The target is the T9SS type A sorting domain-containing protein from Myroides sp. WP-1.

Target sequence: MCLAYDLSGNYIGLKNCDAPLSSRSFAMDQFEADSDEEPTRELTLEEMKDFIKVYPNPTDGIFNVVFEEEIHGKIYKVEVFNPNGGLIRSKDLLPGESSTTFNISGYPVGIYILKFTLYTSDFININLIKK

Starting nanobody binder, numbered sequentially along the chain: QVQLVESGGGLVQAGGSLRLSCAASGYTSNIAAYGWFRQAPGKEREGVAAMIVVDDSTLYADSVKGRFTISRDKGKNTVYLQMDSLKPEDTATYYCAAALTVGERIKFDHWGQGTQVTVSS

All structures and binding effects described here are computed predictions, not measurements.

Step 1. Is predicted binding to the target preserved, improved or reduced following the binder edits S29Y/F108I?

Result: Improved, and this design becomes the parent for further edits. In CDR1, Y29 keeps serine's light contact with target T120 and D122 and also brushes L43 and T44. In CDR3, I108 retains a backbone hydrogen bond with target E32 but gives up phenylalanine's bond with D34 and packing on F31. Elsewhere, binder A50 and L59 gain packing on target M28. Neither edit can be credited alone.

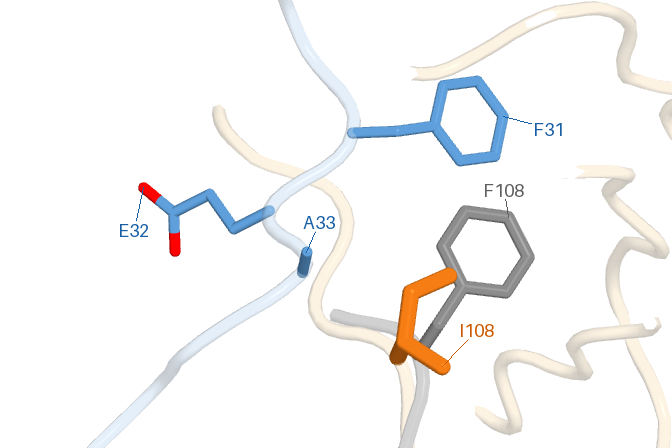
F108I beside target F31, E32 and A33, with the old side chain gray, the new one orange and target residues blue. The close-ups each come from a single predicted structure, whose polar contacts are dashed; the text counts only contacts that most of the models share.

Step 2. How would you rate I106L/H110R as a modification to binding?

Result: Very harmful, most likely. No reliable bound arrangement is predicted. In the parent's CDR3, I106 rests on target F26 and F31 while its backbone pairs with Q30 and E32, and binder H110 hydrogen-bonds to target E42. Leucine's different branching may fit that aromatic surface poorly, or arginine may be too long to replace histidine.

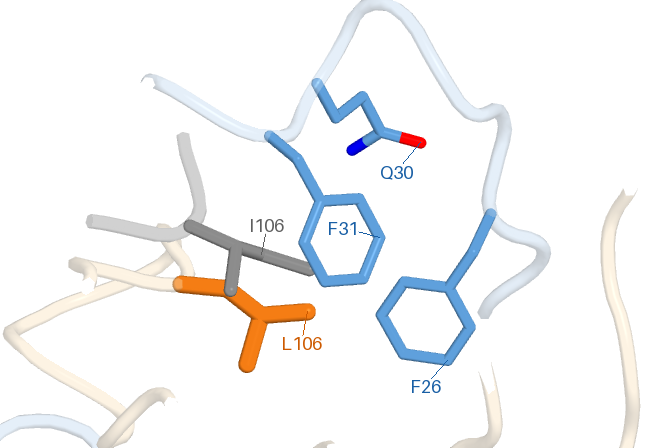
I106L overlaid on the parent's pose, with target F26, Q30 and F31.

Step 3. How does L100D/I108F change affinity for the target?

Result: It is predicted to lower it sharply, leaving the binder's placement uncertain. CDR3 residue L100 lies against target T40 and E42, so aspartate would trade nonpolar contact for a negative charge near a glutamate. That makes L100D the likelier cause, since I108F only restores the starting residue.

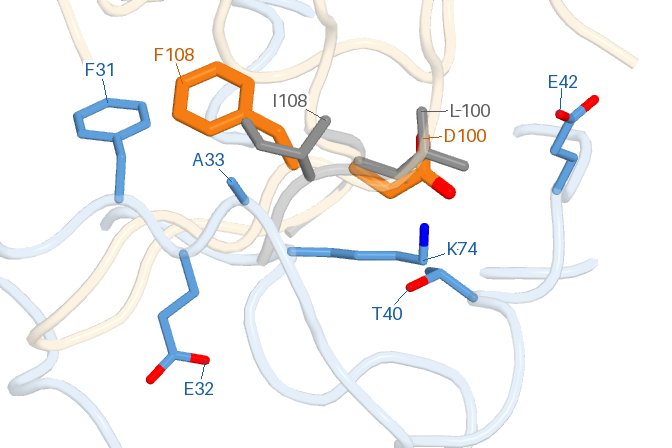
L100D/I108F overlaid on the parent's pose, with target F31, E32, T40 and E42.

Step 4. Does D109L make this a better or a worse binder?

Result: A much worse binder in the prediction, with no dependable pose. The parent's D109, in CDR3, hydrogen-bonds to target T40. A leucine side chain cannot do so, which suggests that this polar link helps hold CDR3 against the target loop.

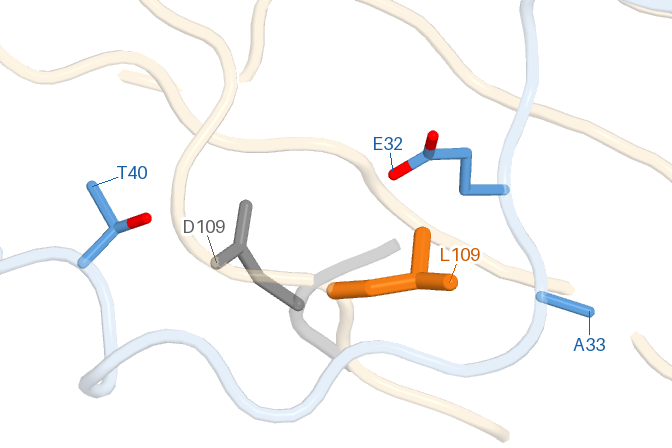
D109L overlaid on the parent's pose, with target E32, A33 and T40.

Step 5. Is predicted binding preserved, improved or reduced following I31M?

Result: Preserved, and the parent stays. Either side chain at this CDR1 position only grazes target T120, so little seems to depend on its shape. Binder Y27 and N30 lose their packing on target E42, and N30 its hydrogen bond to target L43, at no evident cost.

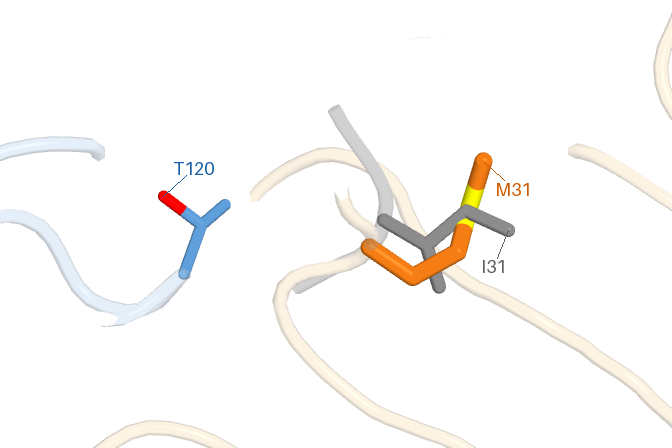
I31M beside target T120.

Step 6. How would you rate the effect of L100D/V102F on binding?

Result: Very harmful, according to the prediction, which cannot place the binder reliably. In the parent, CDR3 residue V102 nestles against target F26 and Y119 and pairs its backbone with G73. Phenylalanine may crowd that site, but L100D again puts an acid near target E42 and could explain the loss itself.

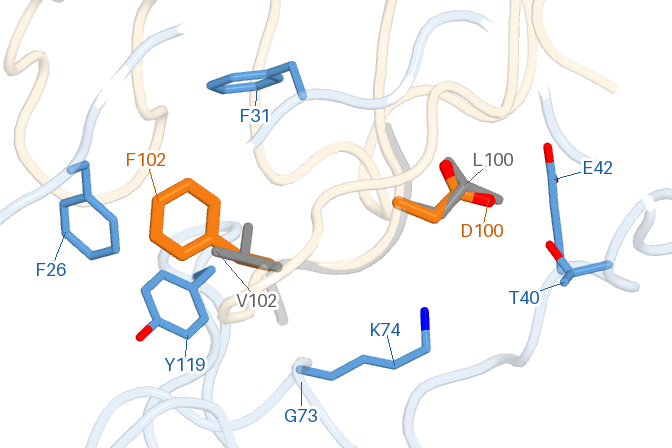
L100D/V102F with target F26, T40, E42, G73 and Y119.

Step 7. How does I31V/R105P change affinity for the target?

Result: Predicted affinity is about unchanged, and the edits are not kept. V31 skims target T120 as isoleucine does. In CDR3, P105 still touches target E32 but loses arginine's salt bridge to it, along with the hydrogen bond to D29 and packing on Q30. These interactions appear dispensable, perhaps because proline's rigidity compensates.

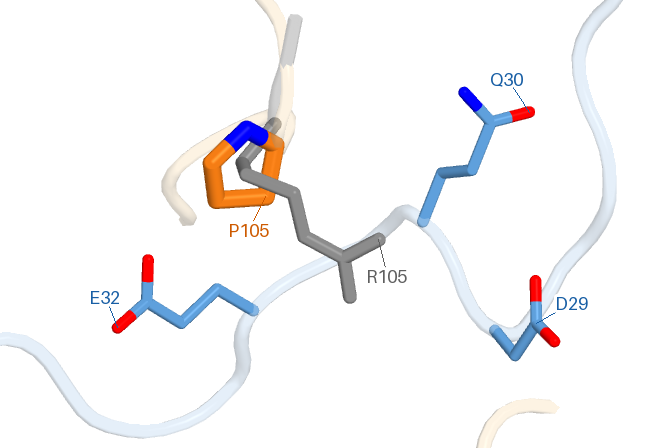
R105P beside target D29, Q30 and E32.

Step 8. Can you judge whether L59F/G103N/I108T gives a better or a worse binder?

Result: A far worse binder is predicted, without a settled pose. The parent's L59, in CDR2, fits a nonpolar patch of target F26, A27, M28 and F31, where a rigid ring may not sit well. In CDR3, the edits also replace flexible G103, near target R24 and P95, and make position 108 more polar. Any of these could contribute.

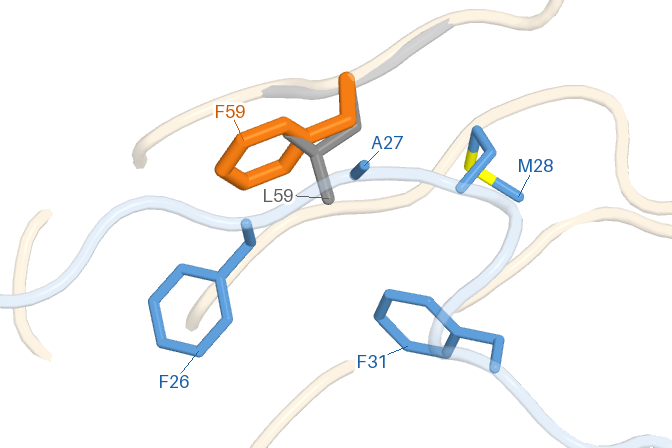
L59F overlaid on the parent's pose, with target F26, A27, M28 and F31.

Step 9. Is predicted binding preserved, improved or reduced following I108H?

Result: Greatly reduced, and the bound arrangement becomes uncertain. Binder I108 bonds to target E32 through its backbone, which histidine could also do, so the contacts do not explain the loss. Possibly a polar ring is unwelcome near target F31 and A33.

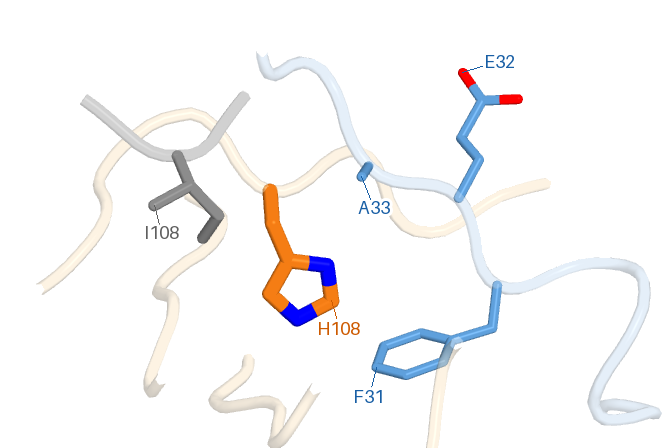
I108H beside target F31, E32 and A33.

Step 10. How would you rate Y27H/L59V/E104D as a modification to binding?

Result: Very harmful, most likely, with no trustworthy complex predicted. In the parent, Y27 leans on target E42, L59 covers the patch around target F26, and E104 touches target P95 while its backbone bonds to Q30. Each replacement is smaller and may fall short of its partners, though their effects cannot be separated.

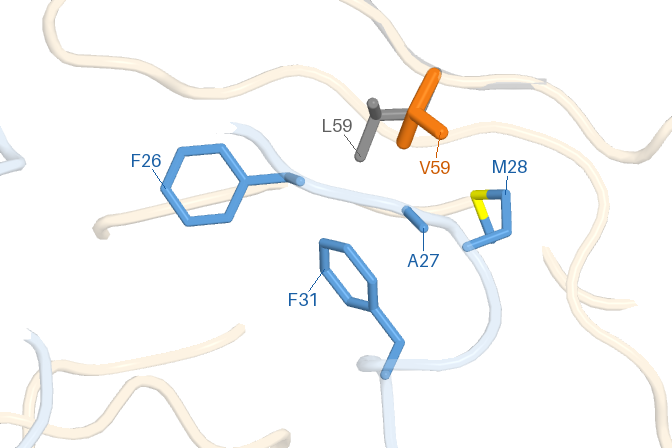
L59V overlaid on the parent's pose, with target F26, A27, M28 and F31.

Step 11. How does A32I/K107L change affinity for the target?

Result: Computed affinity falls steeply, and no clear pose emerges. CDR3 residue K107 lies along target S35 and hydrogen-bonds to T40 and the backbone of E38. Leucine lacks both the donor group and the positive charge that suit this acidic loop. Enlarging binder A32, in CDR1, might also crowd target Y119 and T120.

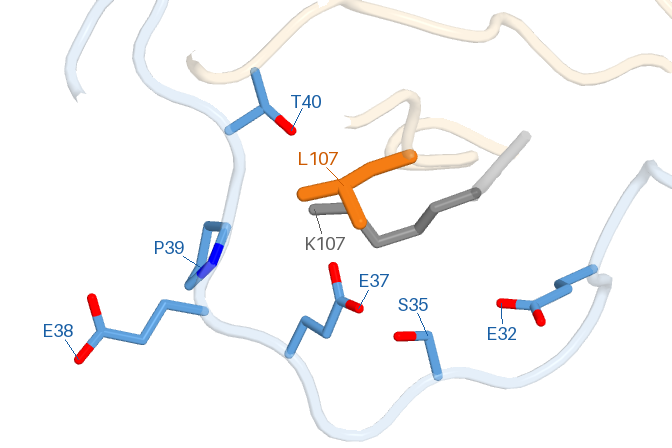
K107L overlaid on the parent's pose, with target S35, E37, E38 and T40.

Step 12. Does I52T/I106L/D109S turn the parent into a better or a worse binder?

Result: A much worse binder, as modelled, with its position unresolved. Threonine offers less nonpolar surface where CDR2 residue I52 meets target F26 and Y119. The other edits may disturb the fit of binder I106 on target F26 and F31 and the bond from binder D109 to target T40, echoing steps 2 and 4.

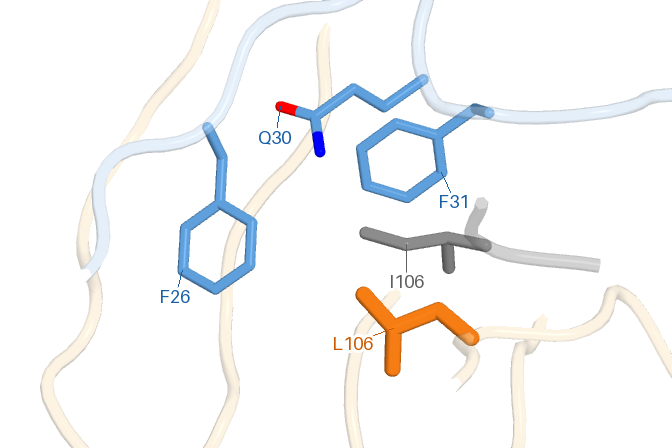
I106L overlaid on the parent's pose, with target F26, Q30 and F31.

Step 13. Is predicted binding preserved, improved or reduced following V102Q/H110G?

Result: Greatly reduced, with no convincing pose. Q102 would put a polar amide where valine meets the rings of target F26 and Y119, while G110 removes the side chain that bonds to target E42. Either could be responsible.

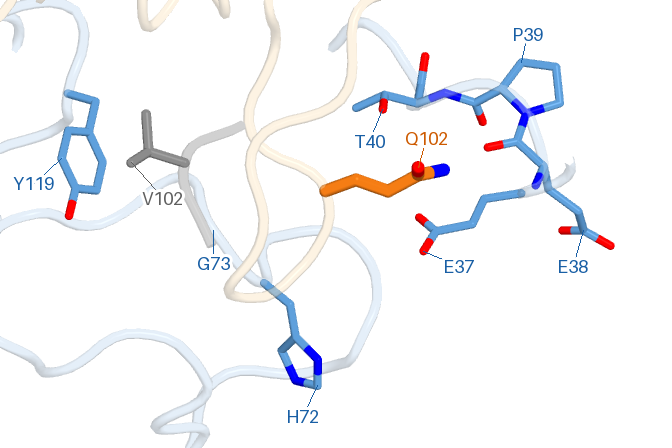
V102Q overlaid on the parent's pose, with target residues including H72, G73 and Y119.

Step 14. How would you rate the effect of G103F/D109G on binding?

Result: Very harmful in the prediction, which leaves the complex ill-defined. The parent's G103 makes only glancing contact with target R24 and P95, whereas its D109 hydrogen-bonds to target T40. Given step 4, losing the aspartate may be enough to explain the drop, so this pair says little about F103.

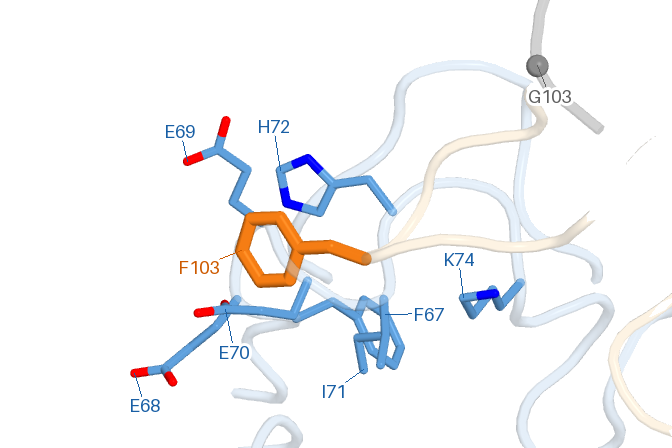
G103F overlaid on the parent's pose, with target F67 through H72 and K74.

Step 15. How does V53P change affinity for the target?

Result: It raises predicted affinity, and this design becomes the parent. In CDR2, valine's packing on target T120 gives way to faint contact with Y119 and T120, so local contacts do not explain the gain. Proline may instead steady the loop in a useful shape. Elsewhere, binder V2 gains packing on target E42, Y27 moves from target E42 to T44, and binder Y29 joins it there.

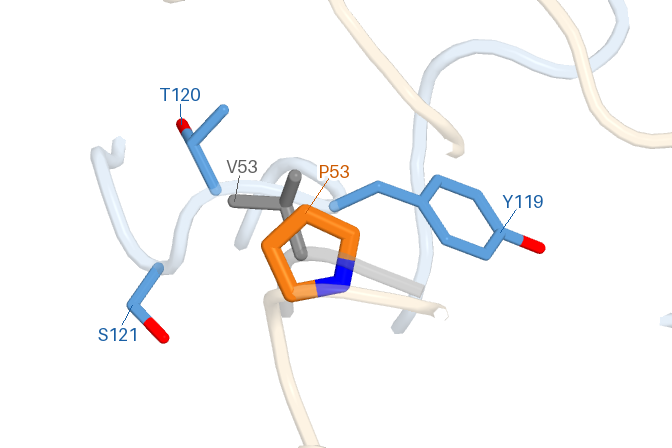
V53P beside target Y119, T120 and S121.

Step 16. Can you judge whether A50Y/D55N/G103F gives a better or a worse binder?

Result: A better binder is predicted, and all three edits carry forward. Where glycine only brushes target P95, F103 lies against target H72, G73 and G96. In CDR2, Y50 brings a larger surface to alanine's partners, target M28 and F31, though binder L59 loses contact with the latter. N55, like aspartate, hardly reaches target Y76. The added rings plausibly drive the gain, but neither is tested alone.

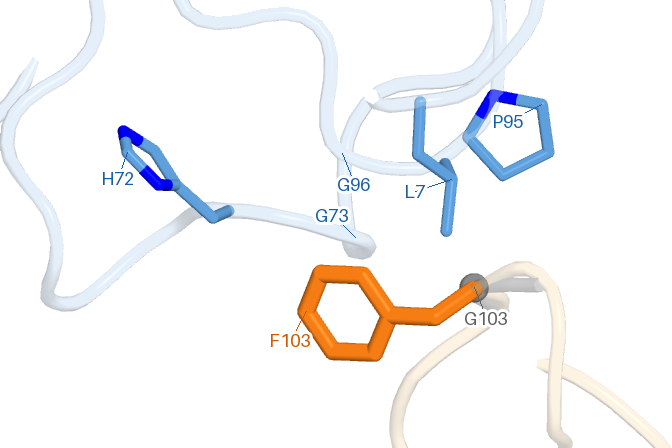
G103F with target H72, G73, P95 and G96.

Step 17. Is predicted binding preserved, improved or reduced following A33L/F103Q/I108Y?

Result: Greatly reduced, and the binder shifts on the target. In the parent, binder A33 sits on target F31, F103 on target H72, G73 and G96, and I108 on target A33. Their replacements make only faint contacts elsewhere, and binder Y50 leaves target M28. Crowding at positions 33 and 108, loss of the ring at 103, or both may be the cause.

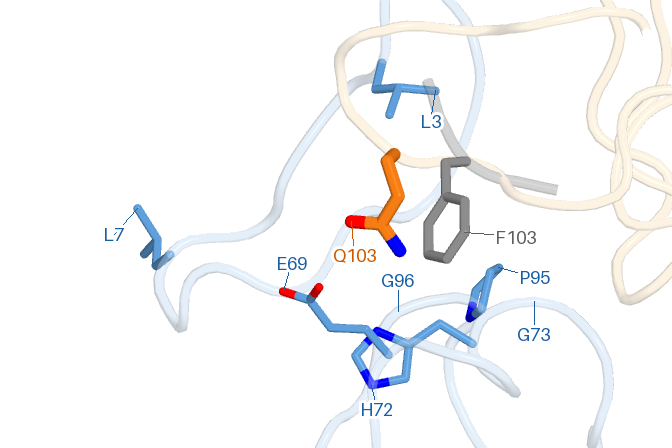
F103Q with target residues including L3, E69, H72, G73 and G96.

The best design overall comes from step 16. It carries S29Y/A50Y/V53P/D55N/G103F/F108I and is predicted to bind far better than the starting nanobody.

Final sequence: QVQLVESGGGLVQAGGSLRLSCAASGYTYNIAAYGWFRQAPGKEREGVAYMIPVNDSTLYADSVKGRFTISRDKGKNTVYLQMDSLKPEDTATYYCAAALTVFERIKIDHWGQGTQVTVSS

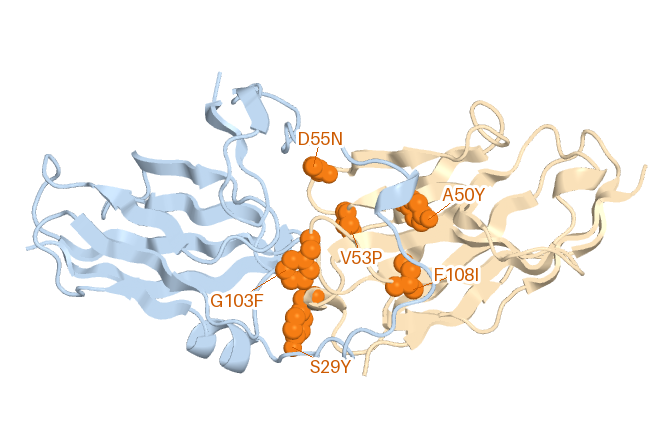
The final complex, with the target pale blue, the binder pale orange and side chains that differ from the start as orange spheres.

The predictions favor a binder that covers target F26, M28, F31 and Y119 with closely fitting nonpolar side chains, here I52, L59, V102 and I106. They also favor a CDR3 whose backbone pairs with target Q30, E32 and G73, and whose polar K107, D109 and H110 hydrogen-bond to the target loop from E38 to E42. Among these binder residues, only D109 has the support of a single edit.

Proline is favored at binder position 53. The aromatic Y29, Y50 and F103, along with I108, belong to favorable combinations, while position 31 accepts methionine or valine and 105 accepts proline. The predictions argue against replacing D109 or putting histidine at 108. Less certainly, because those edits come in groups, they disfavor an acid at 100, a nonpolar residue at 107, and changes in shape or polarity at 52, 59, 102 and 106.